How does a small protein hold on to a surface that is part grease and part charge? On the VRR-NUC domain-containing protein from Methylocucumis oryzae, the site is mostly helical, with leucines and aromatic rings lying among acidic and basic side chains. Our 65-residue minibinder has to suit both kinds of chemistry. Every structure and outcome here is a computed prediction, not a laboratory measurement.

Target: MPKQSEHDEQKLFFTWVRLQYPSIPVFAIPNGGHRHVITAKKLKAEGVLAGVPDIFVADGNPGLFIEMKAKKGQVSEHQKSMIEWLNKMGYQVKVCFGFDEARACVVEYLK

Starting binder: MKLYKNEKYNLKLRFLDDNNEIVDVPMDLEGPSVDVSSVKKFAKKLREFYESEGLKFVSMTIRPS

Folding the sequences together gives this model.
């Protein structure tokens, strides 16, 4: 039985990262609009790209993408394709299963 | 009183799991926004997070480093 959602993991992550690295822009990449009435067609037309990771660390060297997953989450085929594409562009992309993995990834990346 | 110089803190939360075994969550916090008040606020959220995962809270330590 799952006890935490990706949402809860991501909330804790942003609480931590805002405290730890207030000078680095770290932000969520929303996958959709603020309403359930927005269709996939409209989201795509507005520039949403399937599989883009949830979080970007914009430190300028050049940046880290994080895909936040619950402990039992799975990486979709769209996510796998996007990870490969972003890696080819020179970005690090990490899939993190929960807050503690995401925290460790950021700490390691910013060393 | 707070330590205004050298704003680094070692945070450790201690829990028990379903088997009554100790689970420690250590964390170093450092930065211009880090002080004892902000660390305590974060520690409370961290405690609540792990309690919602089913761990039983035992203790917390916050130490300047």
């Amino acid at each position: 039985m799952p006890k935490q959602s990706e949402h809860d993991e991501q909330k804790l992550f942003f609480t931590w990262v805002r405290l730890q690295y207030p000078s680095i822009p770290v932000f969520a990449i929303p996958n959709g609009g603020h309403r359930h009435v927005i269709t996939a067609k409209k989201l795509k037309a507005e520039g949403v790209l399937a599989g883009v990771p949830d979080i970007f660390v914009a430190d300028g060297n050049p940046g880290l993408f994080i895909e936040m997953k619950a402990k039992k989450g799975q990486v979709s085929e769209h996510q796998k394709s996007m990870i490969e594409w972003l890696n080819k562009m020179g970005y690090q992309v990490k899939v993190c299963f929960g807050f503690d993995e995401a925290r460790a990834c950021v700490v390691e990346y910013l060393k | 009183m707070k330590l205004y110089k050298n704003e680094k803190y070692n945070l450790k939360l201690r829990f028990l799991d379903d088997n009554n075994e100790i689970v420690d969550v250590p964390m170093d916090l450092e930065g211009p926004s880090v002080d004892v008040s902000s660390v305590k606020k974060f520690a409370k959220k961290l405690r609540e997070f792990y309690e919602s995962e089913g761990l039983k809270f035992v203790s917390m330590t916050i130490r300047p480093s």

Each mutant is compared with the parent sequence, the best design so far. Edits are always in the binder, and residues belong to the binder unless assigned to the target.

Up, down or flat: where does binding go after F42→Q and S52→A?

Prediction: Far down. In the parent, F42 projects from the binder's helix onto target L12, T15, W16 and L19, while S52 only grazes target K3. The mutant has no reliable docked position. Polar glutamine probably suits that greasy patch poorly, though the edits aren't separated.

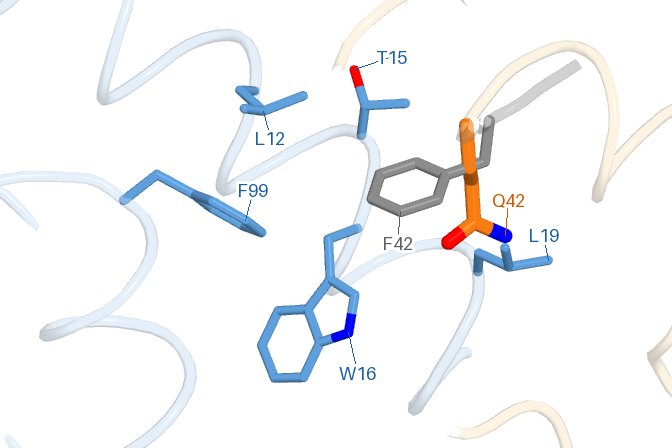
F42→Q overlaid on the parent's pose near target L12, T15, W16 and L19, with the old side chain gray, the new one orange and target residues blue. In every panel, a dashed line is a polar contact in that particular model; only those that persist from model to model count as bonds in the text.

Is binding lower or higher after F42→L and S52→N?

Prediction: Lower. Again the model cannot place the binder with confidence. Leucine keeps position 42 hydrophobic, but may cover the patch less fully than a broad ring. The edit at 52 could also contribute.

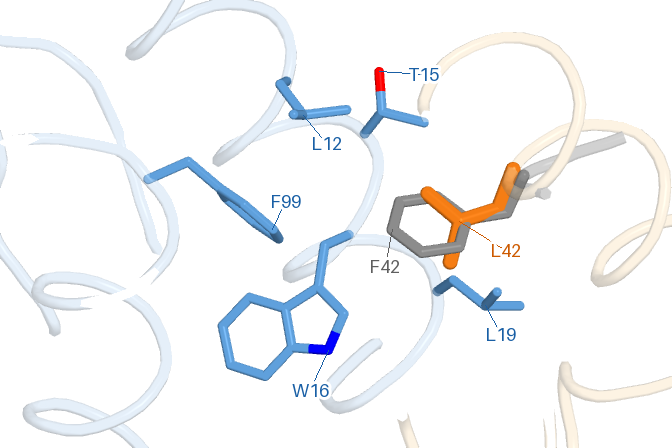
F42→L beside target L12, T15, W16 and L19.

Is binding gained or reduced with L29→R and F49→Y?

Prediction: Greatly reduced. L29, on a strand, rests against target L19, and F49, on the helix, against target D8, E9 and L12. No trustworthy pose remains. Putting a charge against a leucine is a plausible cause, but tyrosine's added hydroxyl may matter too.

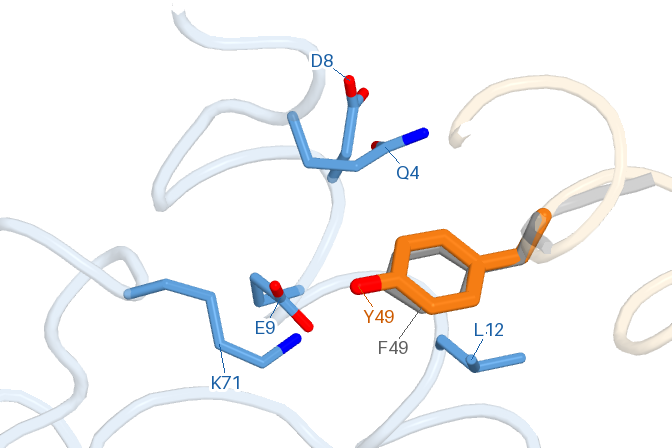
F49→Y overlaid on the parent's pose near target D8, E9 and L12.

Does F42→M send binding up, down or nowhere?

Prediction: Sharply down. This edit alone leaves the docking uncertain. Methionine is hydrophobic but flexible, so the patch around target W16 seems to need the shape of a rigid ring.

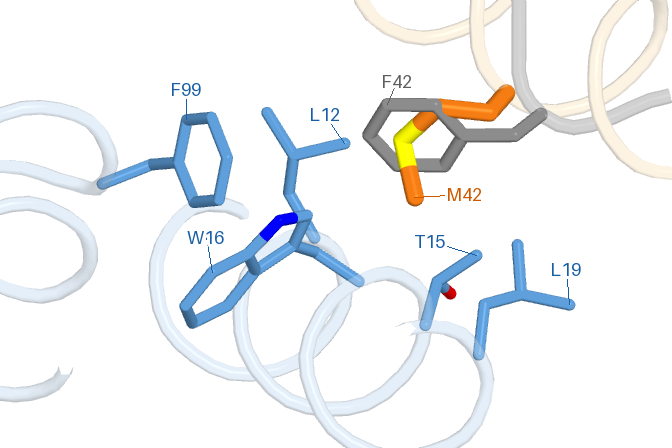
F42→M beside target L12, T15, W16 and L19.

Is binding lower or higher with Y4→L and S33→D?

Prediction: Neither; essentially the same. Loop position 4 has no lasting target contact either way. S33, also in a loop, brushes target L19 and P22; aspartate settles against that proline, while L29 loses target L19. These shifts may cancel, and the parent stays.

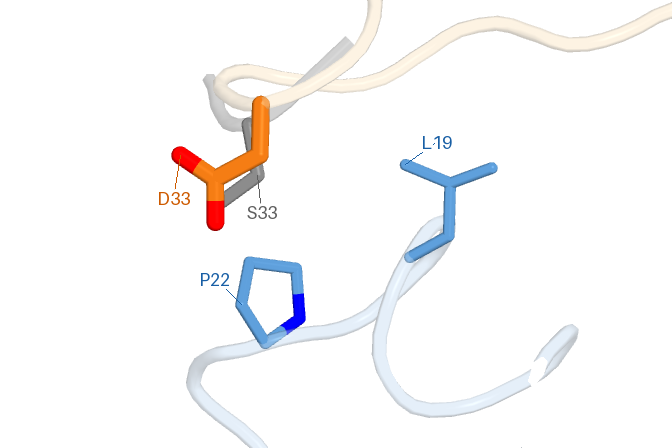
S33→D beside target L19 and P22.

Do E30→F and E53→K gain binding or reduce it?

Prediction: Gained. Loop position 30 keeps its backbone hydrogen bond to target Q20, and the new ring adds packing against target Y21. On the helix, E53 touches target Q4 but sits near target E9, acid beside acid; lysine turns that likely repulsion into a salt bridge. L46 slips off target L12. Either edit could explain the gain, and both enter the parent sequence.

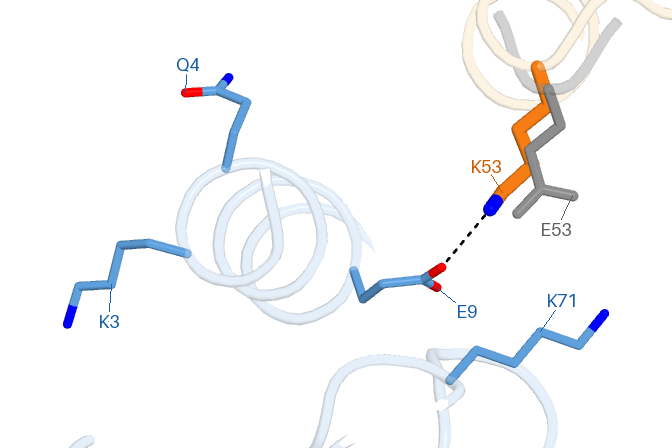
E53→K near target Q4 and E9.

Up, down or flat after L46→W?

Prediction: Far down. L46 lies on the helix, just within reach of target L12 and F99. With tryptophan, no convincing complex forms in the model, suggesting too little room for its double ring.

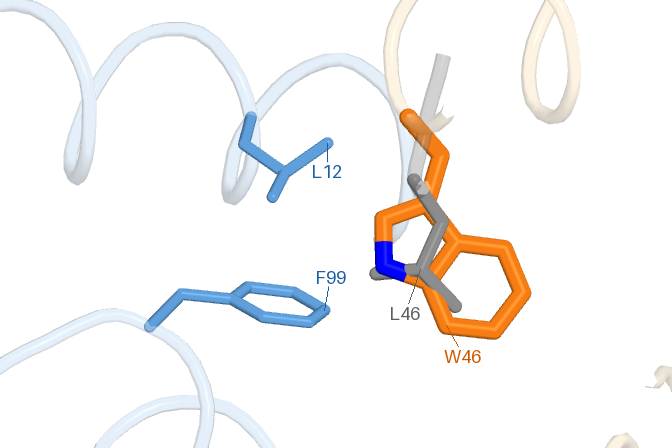
L46→W near target L12 and F99.

Does L3→K leave binding lower or higher?

Prediction: Neither; about the same. Neither side chain at this loop position holds a contact with the target, so the new charge has no evident partner. The parent is kept.

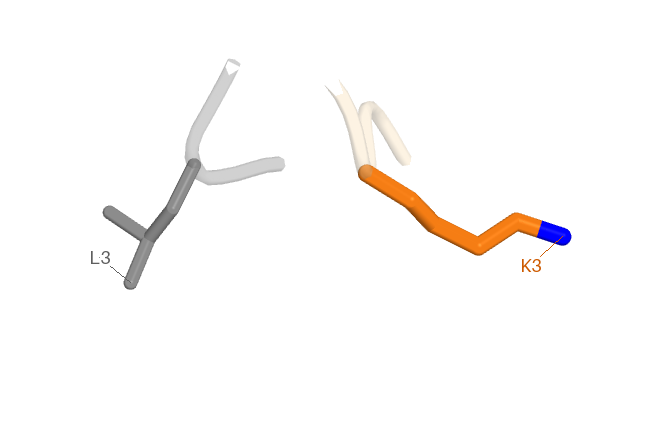
L3→K, with the old binder overlaid on the new pose and no target residue close enough to draw.

Is binding gained or reduced with Y4→F, S33→I, F49→H and Y50→R?

Prediction: Gained. Isoleucine packs against target L19 and P22, which serine only skims. H49 gives up target D8 but keeps target E9 and L12, adding a hydrogen bond to the glutamate. Where Y50 has no stable contact, arginine reaches from the helix to form a salt bridge with target D100. Position 4 stays out of contact, and F30 leaves target Y21. The credit can't be divided, and all four edits carry forward.

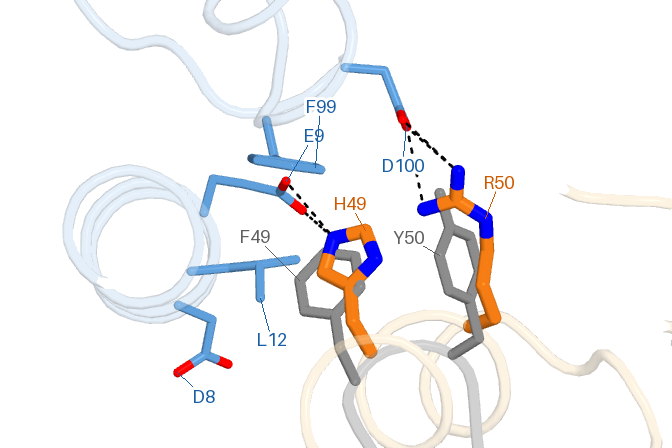
F49→H and Y50→R near target E9, L12 and D100.

Up, down or flat for I33→V, V34→L, K45→M and R50→Y?

Prediction: Far down. The shorter V33 keeps target P22 but loses target L19, which position 34 touches with either side chain. Methionine at helix position 45 adds target L12 to lysine's contact with target T15, and L46 gains target F99. However, the salt bridge to target D100 becomes a neutral hydrogen bond, H49 loses target E9, and L29 loses target L19. The extra grease apparently cannot cover these losses.

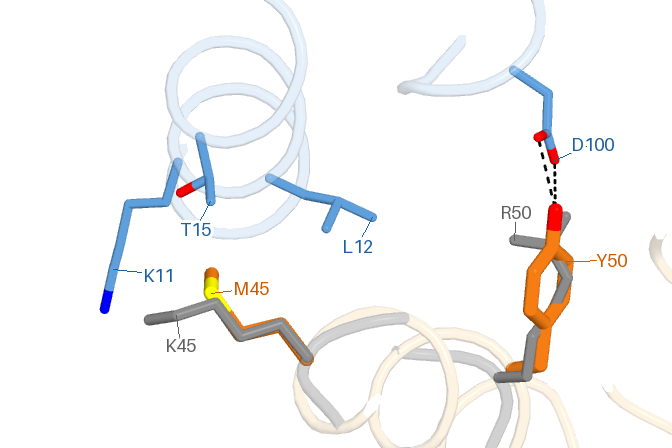
K45→M and R50→Y near target L12, T15 and D100.

Is binding lower or higher after M27→Q, I33→S, H49→Y and K53→S?

Prediction: Lower. Y49 reproduces histidine's contacts, but the other edits shed theirs: strand residue M27's packing on target F99 and R103, most of I33's packing, and K53's salt bridge. L29 loses its packing too, and takes over F30's backbone bond to target Q20. D28 finds a hydrogen bond to target W16 and a salt bridge to target R103, seemingly too little to compensate.

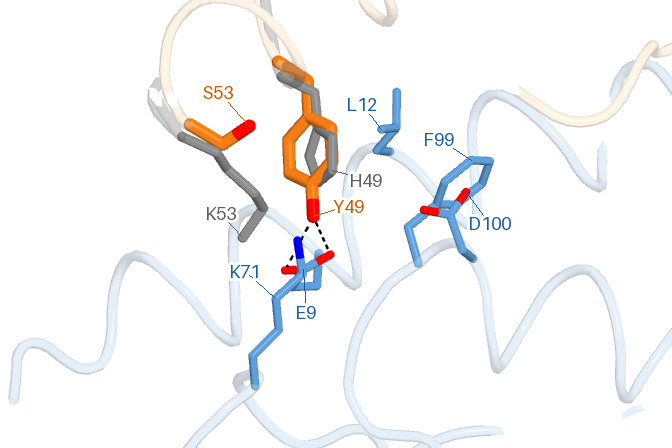
H49→Y and K53→S near target E9 and L12.

Gained or reduced: what happens to binding with L29→S and I33→E?

Prediction: Greatly reduced. Both edits remove hydrophobic side chains from target L19, and E33 makes no lasting contact. The backbone bond to target Q20 moves from F30 to S29, and H49 stops packing on target E9. F30 shifts onto target L19 and Q20, and D28 pairs with target R103, but neither appears to replace the lost nonpolar cover.

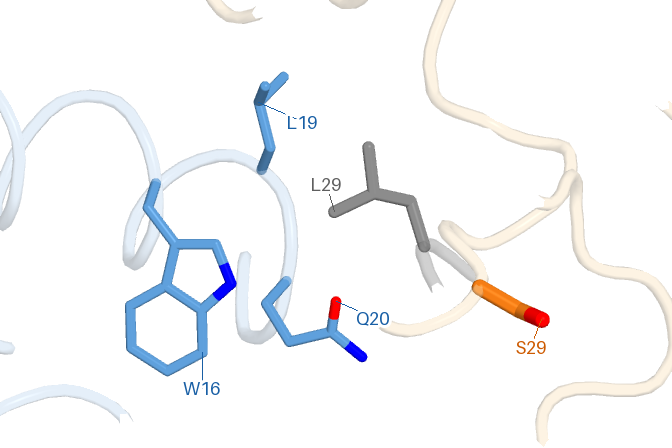
L29→S near target W16, L19 and Q20.

Is binding up, down or flat after L29→R and K53→Y?

Prediction: Steeply down. Arginine takes the backbone bond to target Q20 from F30 but loses leucine's packing, and I33 comes away from target L19 and P22. Y53 touches target Q4 and K71, yet offers target E9 only a hydrogen bond in place of a salt bridge. F42 gains target F99. Both mutants with R29 fare badly, which casts suspicion on it without isolating it.

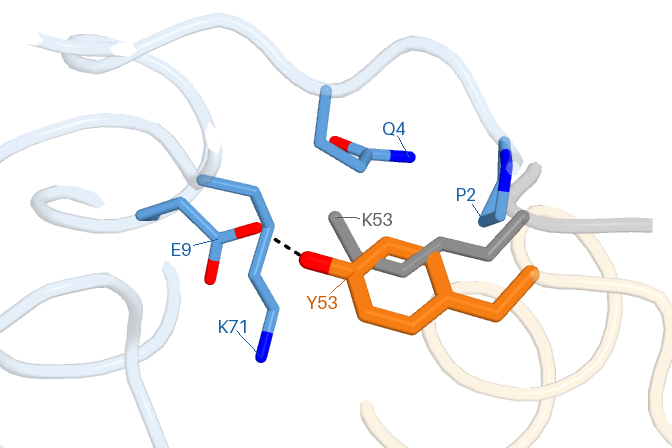
K53→Y near target Q4, E9 and K71.

Lower or higher with L29→I and F42→M?

Prediction: Much lower. I29 keeps target L19, while its packing on target Q20 passes to F30. M42 touches the same residues as phenylalanine. The contacts hardly explain the drop, but it agrees with the result for F42→M alone.

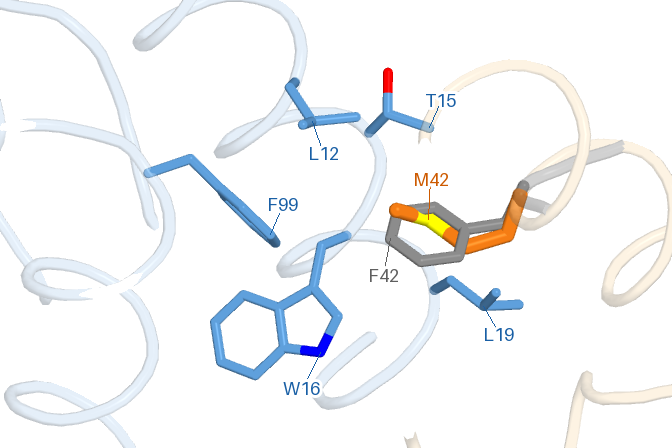
F42→M beside target L12, T15, W16 and L19.

Is binding gained or reduced with E7→S?

Prediction: Gained. Loop position 7 has no steady target contact before or after. Elsewhere, F30 picks up packing on target Q20 and Y21, while F42 loses target T15. The effect is presumably indirect, and the contacts don't establish its cause. S7 joins the parent sequence.

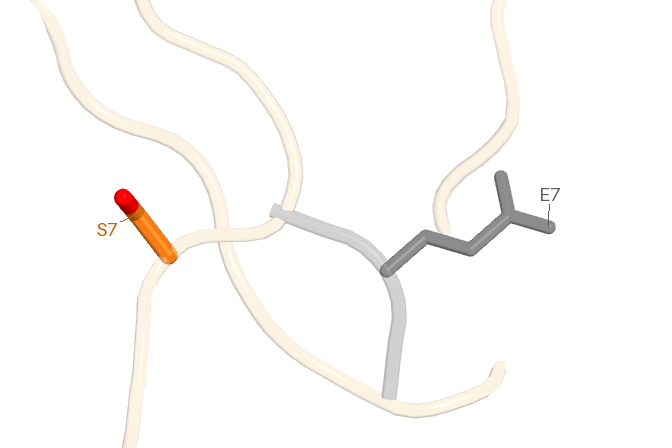
E7→S, with the old binder overlaid on the new pose and no target residue close enough to draw.

Up, down or flat with S38→G?

Prediction: Far down. Both residues only graze target L19, and F42 even gains target T15 and F99, so contacts don't account for it. Glycine's flexibility may destabilize the helix that carries much of the interface. The parent stands.

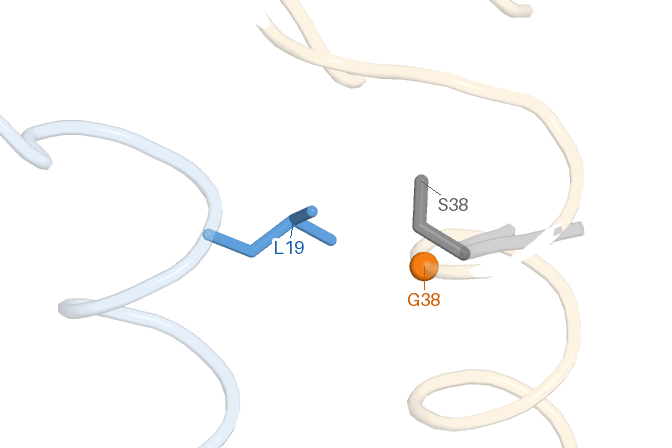
S38→G near target L19.

The best design overall carries Y4→F, E7→S, E30→F, S33→I, F49→H, Y50→R and E53→K. It is predicted to bind far better than the start, with a confidently modelled interface in which F4 also touches target Y21.

Final binder: MKLFKNSKYNLKLRFLDDNNEIVDVPMDLFGPIVDVSSVKKFAKKLREHRESKGLKFVSMTIRPS

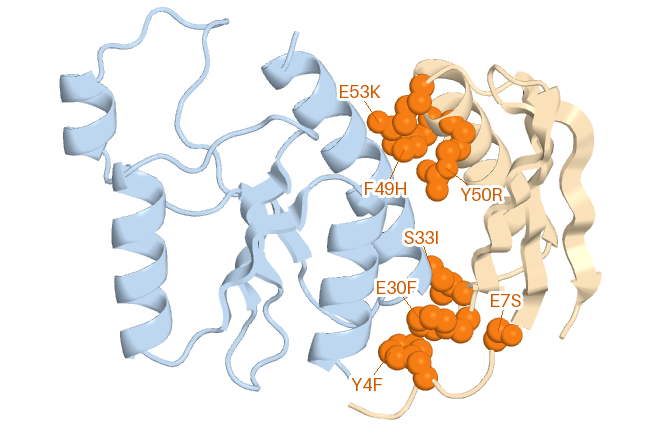
The final complex, with the target pale blue, the binder pale orange and side chains that differ from the start shown as orange spheres.

So what does this target want? The predictions favor a hydrophobic center: F42 against target L12, W16 and L19, with L29, I33 and V34 gathered around that last leucine. M27 covers target F99 and R103, while F30 packs on target Y21 and hydrogen-bonds to target Q20 through its backbone. Toward the acidic edge, they favor hydrogen-bonding and positive side chains, with H49 and K53 at target E9 and R50 at target D100, although these arrived alongside other edits. They argue against replacing the ring at 42, putting polar residues at 29, crowding 46 with tryptophan or placing glycine at helix position 38.